# An antibody Fv against the helix and strand surface of a response regulator

The surface covered by this binder is made of strands, the helices on either side of them, and loops that include the target's N-terminal segment. It mixes small aliphatic and polar side chains with exposed backbone and charges of both signs. The target is a two-component system response regulator from the Terrabacteria group, and the sequence may represent just one domain of it.

Target sequence: MNDPTRGLVHVALVDDHRLFREGLATLLSTVPTMRVVAHAARPSDVLDSPEARAIDVLLLDVELDGPPARTTIAALRRTHPAIAVVILTMHRDAVLQRSLLEAGARDFLTKDTPFQELCARIAAAADPRSSPPSLRSAPPGAARTTLSPREQEVLRLVAAALTNTEIAAELHIAPGTAKRHVFNIFRKLDVSSRIAAVDSARRLGILR

Starting antibody Fv: VH: EVTLKESGPALVKPTQTLTLTCTFSGFSSSTIVLELGWIRQPPGKALEWLANIYWHDDKVYNPSLKNRLTISKDTSKNQVVLTMTNMDPVDTATYYCARYEFSLLDVWGQGTMVTVSS VL: DIQMTQSPSSLSASVGDRVTITCLASEDIKILLAWYQQKPGKAPKLLIYAASSLQSGVPSRFSGSGSGTDYTLTISSLQPEDFATYYCQQQRKLPETFGGGTKVEIK

In silico complex, binder last:
């Protein structure tokens, strides 16, 4: 903490909720090992600026107007591969978490994360040798967190309002098999209804 | 806008302890200082960072001077105090306090010249 | 500590000249570099941060560039009020060290 050779962590923040964004930037400025170098409502306002090359960690809100967060992360991996992306979101969402970690986010946190823990997770994200807690809790071979090609196909039919029997007929599978796919999709999306499943899938960028 | 003003003795004898005070005030409602630093400049020489103090009383010191420096704040008076022990003629310098705002040292005091001689 | 080597230590130039000042860091500082102007008897004034971003109120004739370890301050057309000493500062690691300065004198 008081090591004079320790590098400073340069943080940027993208969130369209002004009060939260400005309040968090102020709190982070009280941390001796950190500097806030930019904060804005839109990713482009931070990432297209000269300061972008100085960012170690980007705190990225997932509920921005515009492209899904997964798309933003993929673009960052191409244009600014040195930036560690830490997601901040209002709600815990296990499927969203795994999707964004697979897209290249370094960590995934909720906005109610205690400030001391948030600072520790930012510092860990800045260290390329550190394994963030979100990644340590992910099972090996992340198959549980990703919809299979068949499950994606079933989900599109759910969004088209087909019943399990109609899905079975369309895919030439047994009705019990269709029901199992729908059950697995609901479990993976952490939802309990067809409407919620479609809404969740649209937020995650799995559906249009 | 926040202004900073350094105060302290202009002359200090070798071995004495220097005490400098930075008083901050605002022209508007902005009187909170989240991170404030002390920087010195010997005559004709480069600037040298000494110490920072933060809102929650965290402190960081230049390691070459760590055993000689103490920084503290008095939030009731909007003041930050720097003490430096065992002063020597090589410590003759202008001493500045300065504020960080979102990683920028954008507000500096006018500085106070401290001469160390017998 | 990161050492900052500034060159030249001084220069003389005429009004209207293009002036270039160089700052070398002993290690990569990831564009975390500021430039300051200091006139005699005055506190330093921030000109440029993040290597190339111009501070509010600073004339557009000032510009900064560089990456890694090599950084440059440029004054595109020197004015009489630009007589001053210029310092770079790295902001990558504590202690945030300064260069030795470049004194600019107008002929």
């Amino acid at each position: 903490m008081n090591d004079p050779t320790r590098g400073l962590v340069h943080v940027a923040l993208v969130d369209d909720h002004r009060l939260f964004r400005e309040g968090l930037a102020t709190l982070l400025s009280t941390v001796p090992t950190m500097r806030v170098v930019a904060h804005a409502a839109r990713p482009s306002d931070v990432l297209d600026s000269p300061e972008a090359r100085a960012i170690d960690v980007l705190l990225l809100d997932v509920e921005l107007d515009g492209p899904p967060a997964r798309t933003t992360i993929a673009a960052l991996r191409r244009t600014h591969p040195a930036i560690a992306v830490v997601i901040l979101t209002m709600h815990r969402d296990a499927v969203l978490q795994r999707s964004l970690l697979e897209a290249g986010a370094r960590d995934f946190l909720t906005k109610d994360t205690p400030f001391q823990e948030l600072c520790a997770r930012i510092a860990a994200a800045a260290d390329p040798r550190s394994s963030p807690p979100s990644l340590r809790s992910a099972p090996p071979g992340a198959a549980r967190t990703t919809l299979s090609p068949r499950e994606q196909e079933v989900l599109r039919l759910v969004a088209a309002a087909l019943t399990n029997t109609e899905i079975a007929a369309e895919l030439h599978i047994a009705p019990g098999t269709a029901k199992r796919h729908v059950f697995n999709i609901f479990r993976k999306l952490d939802v309990s209804s067809r409407i919620a499943a479609v809404d969740s899938a649209r937020r995650l960028g799995i559906l249009r | 806008e926040v202004t900073l003003k350094e105060s302290g003795p202009a002359l200090v004898k070798p071995t004495q302890t220097l005490t400098l005070t930075c008083t901050f005030s605002g022209f508007s409602s902005s009187t909170i200082v989240l991170e404030l630093g002390w920087i010195r400049q010997p005559p004709g020489k480069a600037l040298e960072w000494l110490a920072n103090i933060y809102w929650h009383d965290d402190k960081v010191y230049n390691p070459s001077l760590k055993n000689r420096l103490t920084i503290s704040k008095d939030t009731s008076k909007n003041q930050v105090v720097l003490t430096m022990t065992n002063m020597d003629p090589v410590d003759t310098a202008t001493y500045y306090c300065a504020r960080y705002e979102f990683s920028l040292l954008d507000v500096w005091g006018q500085g106070t010249m401290v001469t160390v001689s017998s | 500590d990161i050492q900052m080597t500034q060159s030249p230590s001084s220069l003389s130039a005429s009004v209207g000249d293009r002036v270039t000042i160089t700052c070398l860091a002993s290690e990569d500082i990831k564009i975390l570099l500021a430039w300051y102007q200091q006139k005699p008897g005055k506190a330093p004034k921030l000109l440029i941060y993040a290597a190339s971003s111009l501070q509010s109120g600073v004339p557009s004739r000032f510009s900064g560039s560089g990456s890694g370890t090599d950084y440059t301050l440029t004054i595109s057309s020197l004015q009489p009020e630009d007589f001053a000493t210029y310092y770079c500062q790295q902001q990558r690691k504590l202690p945030e060290t300064f260069g030795g300065g470049t004194k600019v004198e107008i002929k």

The structures here are computed, and every effect on binding is a prediction drawn from the modelled interface, with nothing measured. Binder residues carry the prefix H: for the heavy chain or L: for the light chain, and residues without a prefix belong to the target. Numbering runs sequentially along each chain and follows no antibody scheme. Each step mutates the best design so far, called the reference, and is compared with it.

## CDR-L2 and CDR-H2 on the flanks

Step 1 makes the mutation L:S52Y in CDR-L2, where the serine only grazes P50 and R53 on a target helix. Carrying L:S52Y, the binder is predicted to interact with the target far more weakly than the reference does. The variant has no dependable modelled pose, so the tyrosine's contacts are unknown. One possibility is that a large ring cannot fit so close to the helix.

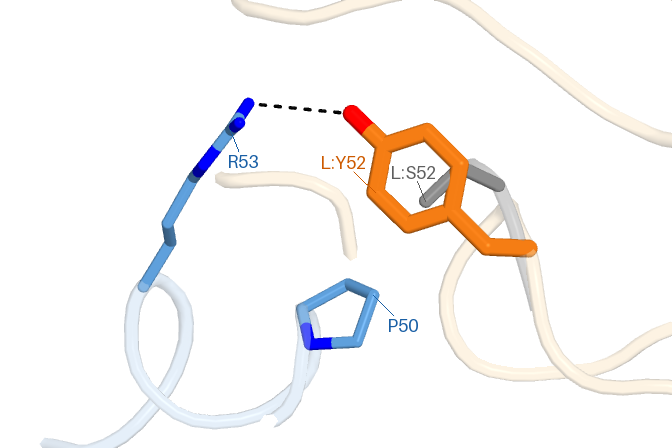
The site of L:S52Y with target P50 and R53, showing the old side chain in gray, the new one in orange and the target's residues in blue. Throughout, dashed lines are the polar contacts of just the one model drawn; the text goes by what most predictions agree on, which may be fewer bonds.

Step 2 tries H:D58S in CDR-H2, where the aspartate rests against P32 in a target loop. With this mutation, predicted binding drops steeply. The complex can no longer be placed with confidence. The aspartate has no salt bridge to the target to lose, so its contacts do not explain an effect of this size.

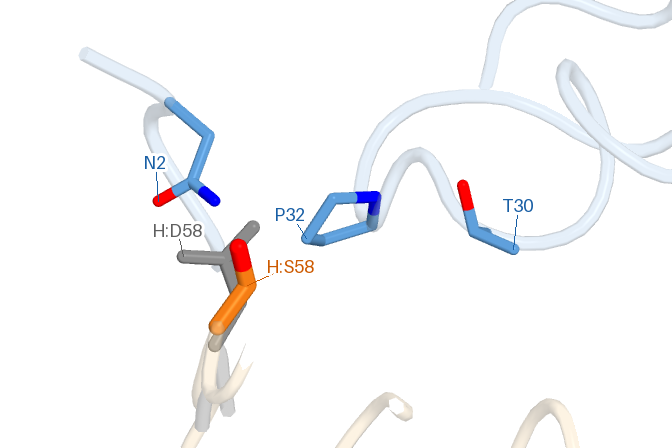
H:D58S beside target N2, T30 and P32.

Step 3 combines L:Y49W/L:A50S, changing a framework tyrosine and the adjacent CDR-L2 alanine, both of which lie against E51. The variant is computed to be a far worse binder than the reference, and its pose is uncertain. A bulkier ring or an added hydroxyl might crowd the glutamate, but the effects of the two mutations cannot be separated.

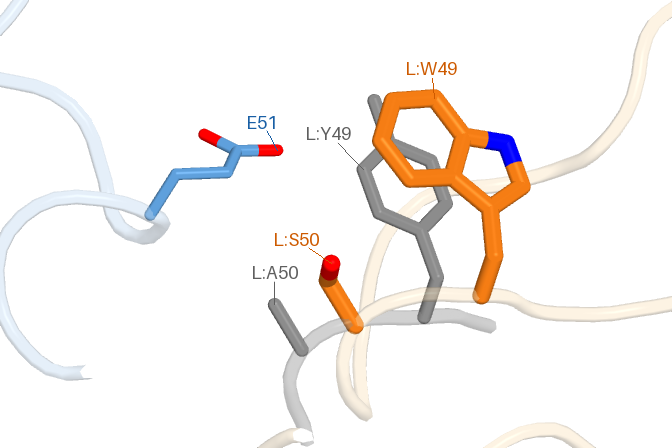
L:Y49W/L:A50S around target E51.

Step 4 makes H:H56Q in CDR-H2, whose histidine leans on T30. The modelled interaction is far weaker than that of the reference, and no reliable pose emerges. Glutamine keeps some hydrogen-bonding ability but replaces a flat ring with a flexible chain, which may cover the threonine less well. The starting design is still the reference.

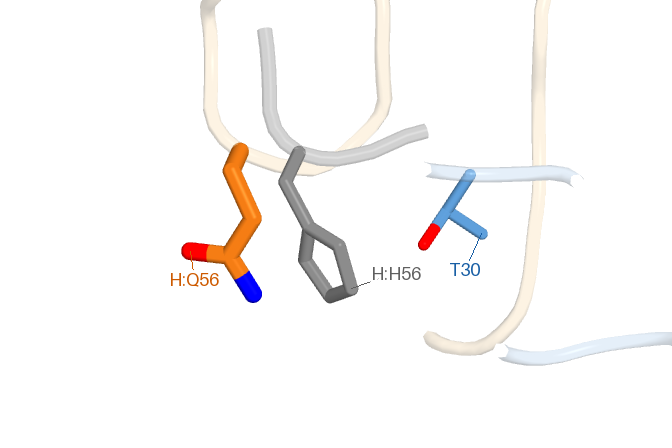
H:H56Q next to target T30.

## The heavy-chain loops from T26 to V37

Step 5 introduces H:S103W in CDR-H3. The serine sits against R35 and hydrogen-bonds to the backbone of V36, both on a target strand. If you make this mutation, predicted binding goes up, and the variant becomes the reference. Tryptophan gives up the hydrogen bond but stays on R35 and reaches V37. A broad ring over the arginine and the hydrophobic valine is probably worth more than the small polar contact it replaces.

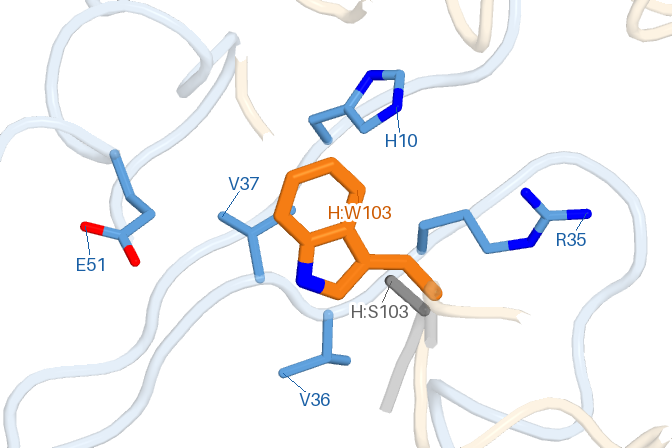
H:S103W among target H10, R35, V36, V37 and E51.

Step 6 tests H:Y54H, at a CDR-H2 tyrosine that spans T30 and P32. This variant is predicted to be a far worse binder than the reference. Histidine keeps P32 but leaves T30, while H:Y100 comes away from R35 and L:K93 from G7. The smaller ring seems unable to bridge the patch, and the distant losses suggest that the Fv sits differently as a result.

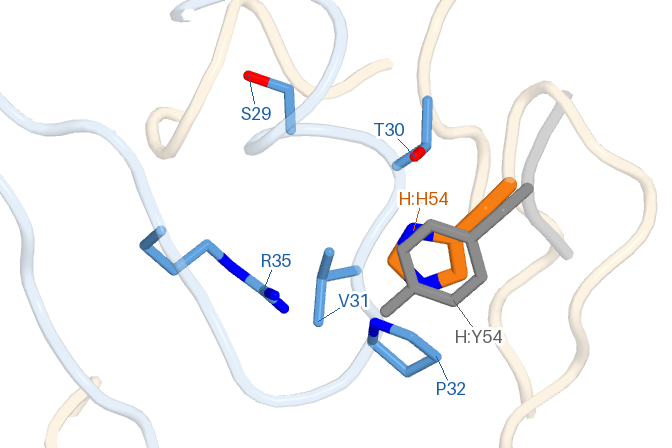
H:Y54H with target S29, T30, V31, P32 and R35.

Step 7 makes H:W103Y, replacing the tryptophan that lies on R35 and V37. Carrying H:W103Y, the binder forms a far stronger predicted interaction and takes over as the reference. Tyrosine touches the same target residues, so the contact changes lie elsewhere. L:R92 regains a salt bridge to D56 and a side-chain hydrogen bond to the backbone of target L8, both present in the start, while losing its backbone-to-backbone bond there. L:L94 meets T5, L:K93 is off G7, and L:E96 leaves target L8. An aromatic ring appears to suit H:103, and the slimmer one may let the light chain settle more favorably.

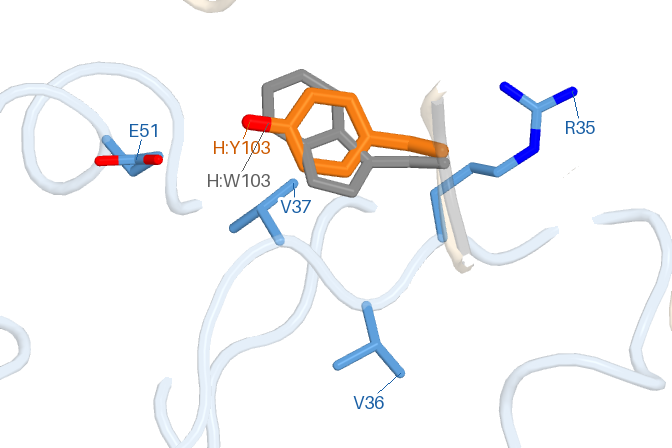
H:W103Y with target R35, V36, V37 and E51, the old binder laid onto the new pose.

Step 8 tries H:L34Q in CDR-H1, where leucine contacts the helix residue T26. Predicted binding stays about where it is, and the reference keeps its leucine. Glutamine touches both T26 and S29, H:Y54 picks up V31, and L:L94 loses T5. The site seems to accept a polar side chain of similar size, though touching more of the helix brings no evident benefit.

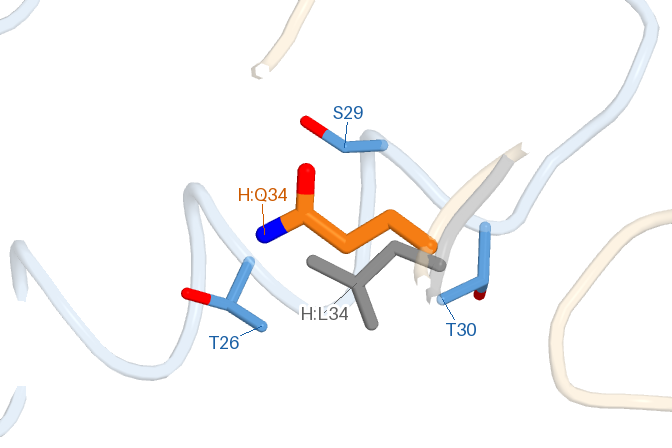
H:L34Q facing target T26, S29 and T30.

Step 9 returns to the tyrosine over T30 and P32 with H:Y54D. The variant is computed to bind far worse than the reference, and its placement on the target is unreliable. Aspartate removes the ring and puts a charge beside proline and threonine. Together with the histidine variant, this suggests that the patch needs the reach and broad packing face of tyrosine.

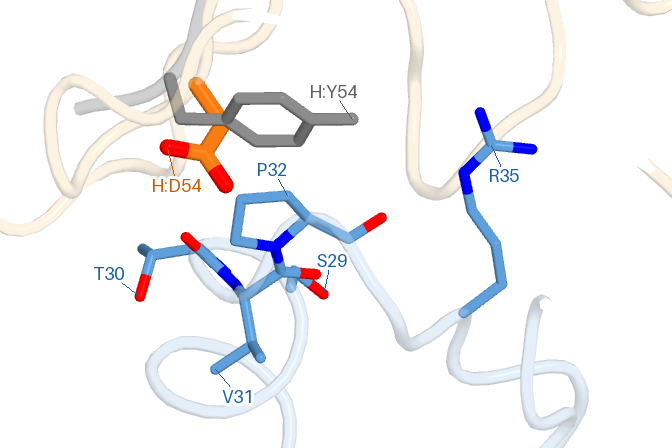
H:Y54D with target S29, T30, V31, P32 and R35, the variant laid onto the earlier design's pose.

## The light chain near D56 and the N-terminal loop

Step 10 pairs L:K30N/L:R92Y. The CDR-L1 lysine and the CDR-L3 arginine each form a salt bridge with D56, and the arginine also hydrogen-bonds to the backbone of target L8. With both mutations, the expected interaction is far weaker than that of the reference, and there is no trustworthy pose to inspect. Removing the positive charges around D56 is a plausible cause, although this step cannot apportion the loss.

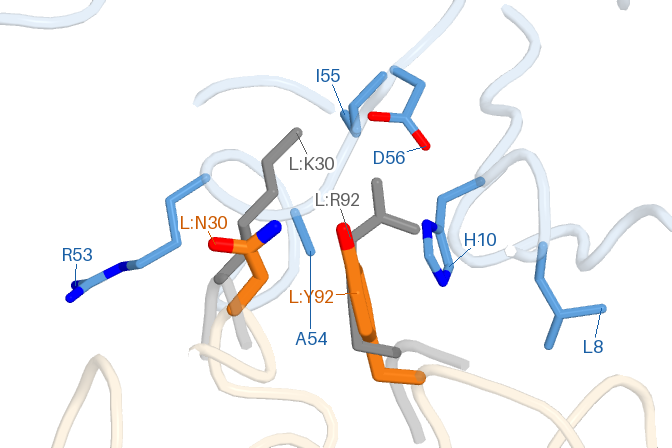
L:K30N/L:R92Y near target L8, H10, R53, A54, I55 and D56.

Step 11 makes L:R92H alone, changing the arginine that engages D56 and target L8 while keeping L:K30. Predicted binding falls sharply, and the pose is again unresolved. Histidine is shorter and mostly neutral, so it probably cannot pair with the aspartate and reach the backbone as arginine does. Neither ring tried at L:92 seems able to stand in, and the lysine alone does not appear to compensate.

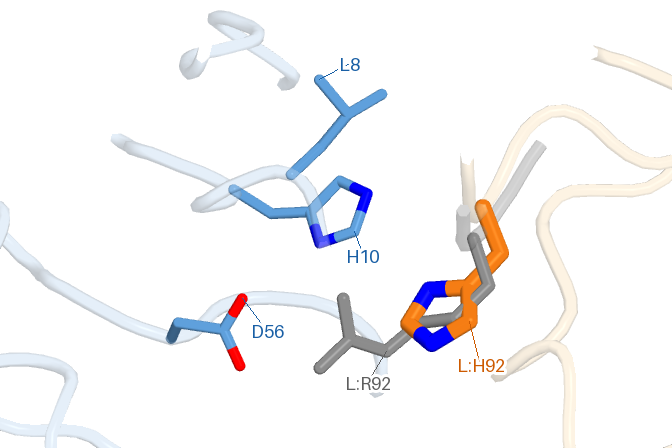
L:R92H with target L8, H10 and D56.

Step 12 introduces L:P95W in CDR-L3, where proline just brushes R6. The variant is a far worse predicted binder than the reference. Despite its size, tryptophan makes only the same glancing contact. H:Y103 gains a hydrogen bond to E51 and L:E96 meets target L8, but L:R92 loses its salt bridge to D56 and L:L94 leaves T5. The proline probably matters by shaping the loop that presents the arginine.

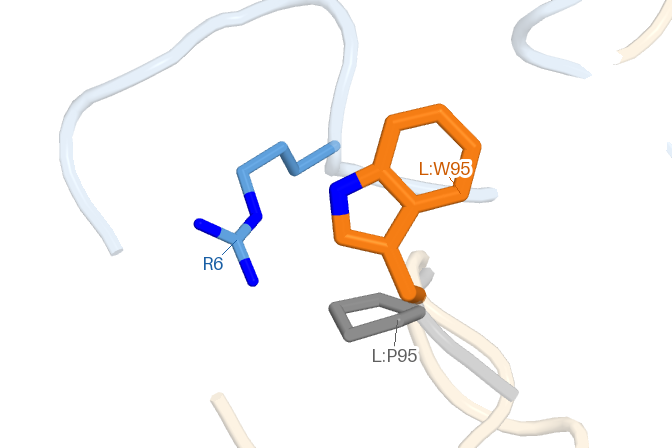
L:P95W beside target R6.

## Side chains facing target T30 and H10

Step 13 tests H:W55T in CDR-H2, where the tryptophan of the current reference only skims T30. Carrying H:W55T, the binder roughly matches the reference in predicted strength, and the mutation is not kept. Threonine is just as marginal against T30, and L:L94 loses T5. The large indole apparently contributes little in this pose.

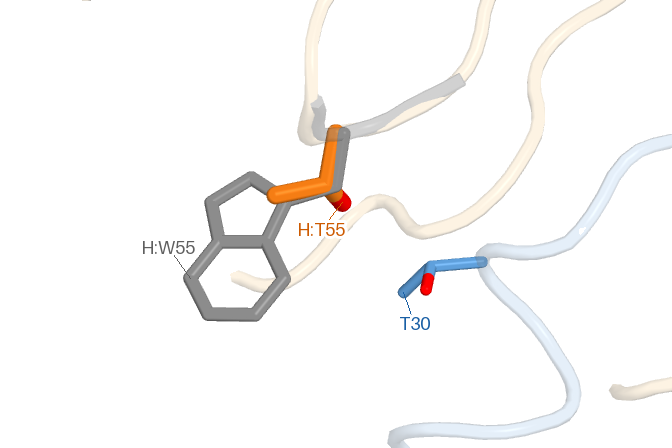
H:W55T next to target T30.

Step 14 makes L:L32A in CDR-L1, at a leucine lodged against target H10 on a strand and A54 on a helix. If you make this mutation, computed binding goes down a long way. Alanine loses A54 and scarcely reaches the histidine. H:Y100 leaves R35 and L:L94 leaves T5, while at target L8, L:R92 trades its side-chain hydrogen bond for a backbone one and L:E96 gains a contact. Leucine likely fills a space between strand and helix that a methyl group leaves empty.

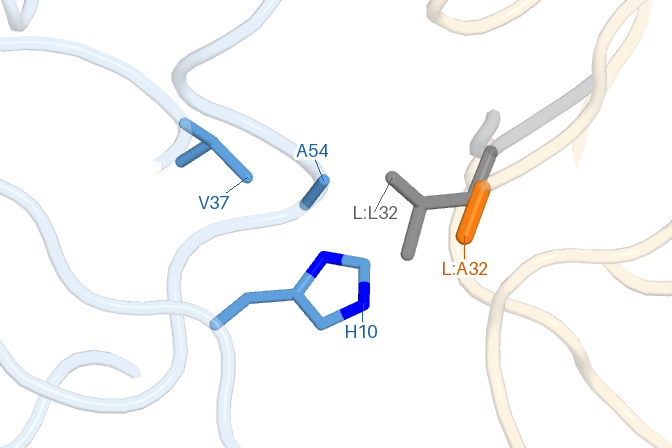
L:L32A with target H10, V37 and A54.

Step 15 combines H:L34V/H:W55L, changing the leucine on T26 and the tryptophan at the fringe of T30. This variant is predicted to be a better binder and becomes the reference. Valine lies against S29 and T30 instead of T26, and the new leucine makes full contact with T30. Farther away, H:P63 meets P4, H:F102 meets target H39 and L:K93 meets G7, while L:L94 leaves T5. Compact hydrophobic side chains may fit around T30 better than the originals or the polar replacements tried earlier. Neither mutation is tested alone, so the gain belongs to the pair.

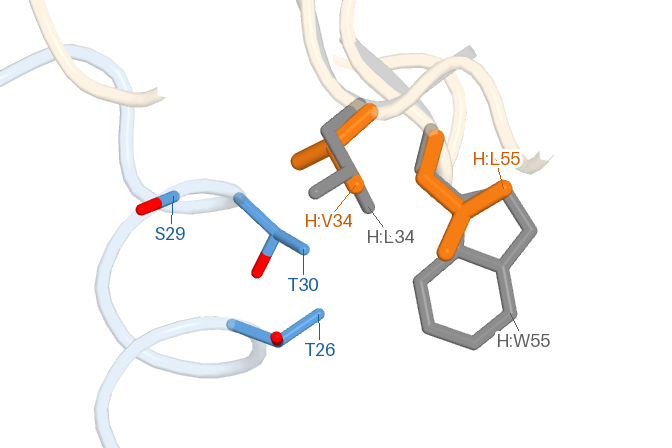
H:L34V/H:W55L facing target T26, S29 and T30.

## CDR-L3 and CDR-H2 at R35 and the N-terminal loop

Step 16 tries L:E96M, at the CDR-L3 glutamate that forms a salt bridge with R35. With methionine there, the modelled interaction is far weaker than that of the reference, and the binder cannot be positioned reliably. Methionine offers similar length without the charge. Because R35 is covered by H:Y100 and H:Y103, it may depend heavily on acidic partners, with H:E35 insufficient by itself.

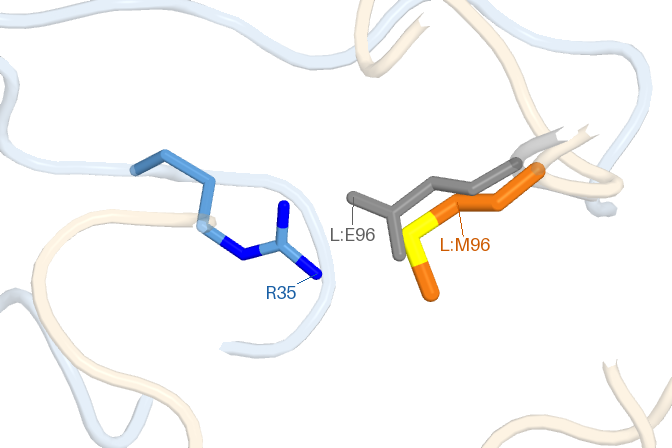
L:E96M with target R35, the variant laid onto the earlier design's pose.

Step 17 makes H:V60K/L:K93D. In the reference, the CDR-H2 valine touches N2 and the CDR-L3 lysine rests on G7. With these mutations, predicted binding goes down, and the reference stands. The new lysine lies on P32, and the aspartate forms a salt bridge with R6 and a hydrogen bond to the backbone of target L8. H:Y103 adds packing and a hydrogen bond to E51, and L:K30 reaches A54. However, H:P63 leaves P4, and L:Q91 loses its backbone hydrogen bond to target H10. The new polar contacts may not repay those losses and the cost of shedding water, but neither mutation can be singled out.

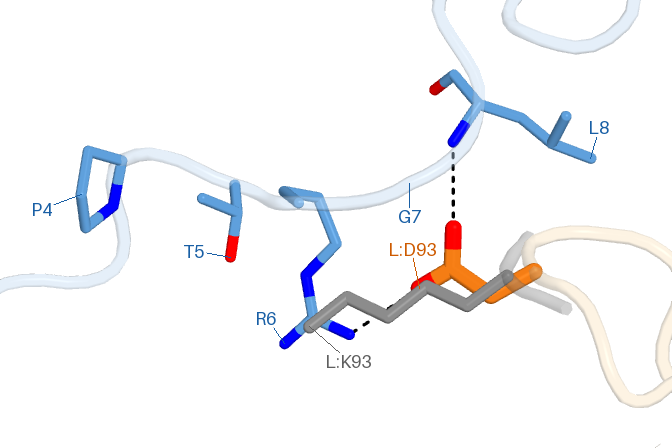
L:K93D alongside target P4, T5, R6, G7 and L8.

## The interface as a whole

The best design of the series is the variant from step 15, which differs from the start by H:L34V/H:W55L/H:S103Y and has an unchanged light chain. It is predicted to bind far better than the start, and its interface is modelled with confidence.

Best design: VH: EVTLKESGPALVKPTQTLTLTCTFSGFSSSTIVVELGWIRQPPGKALEWLANIYLHDDKVYNPSLKNRLTISKDTSKNQVVLTMTNMDPVDTATYYCARYEFYLLDVWGQGTMVTVSS VL: DIQMTQSPSSLSASVGDRVTITCLASEDIKILLAWYQQKPGKAPKLLIYAASSLQSGVPSRFSGSGSGTDYTLTISSLQPEDFATYYCQQQRKLPETFGGGTKVEIK

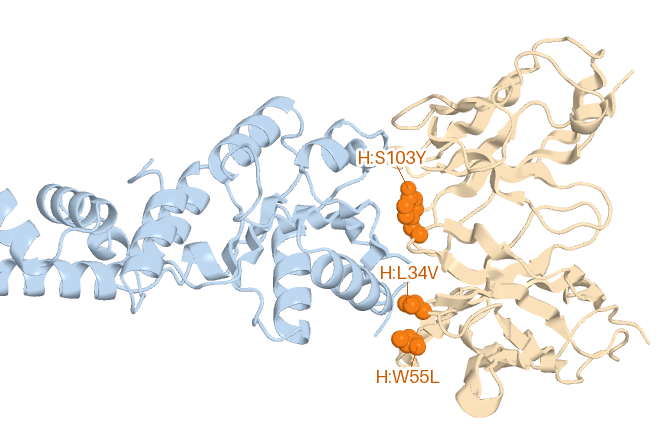
The whole final complex, with the target in pale blue, the binder in pale orange and the side chains that differ from the start as orange spheres.

The predictions favor a binder that surrounds R35 with rings and negative charge. That means an aromatic residue at H:103 over R35 and V37, with tyrosine ahead of tryptophan, and glutamate at L:96. H:E35, H:Y100 and H:F102 also engage this strand in the model, although no step tests them. Near D56 the preference is for positive charge, particularly arginine at L:92, accompanied by L:K30 and probably held in place by proline at L:95.

Elsewhere the predictions favor close fit: leucine at L:32 against target H10 and A54, and H:Y54, H:H56 and H:D58 over T30 and P32. H:34 and H:55 are more tolerant and fare best as a valine and leucine pair. The changes to avoid are neutralizing the partners of R35 or D56, shrinking H:54 or L:32, and placing large rings at L:52 or L:95. The paired mutations at L:49 and L:50, and at H:60 and L:93, are also disfavored, the latter even though it creates a new salt bridge.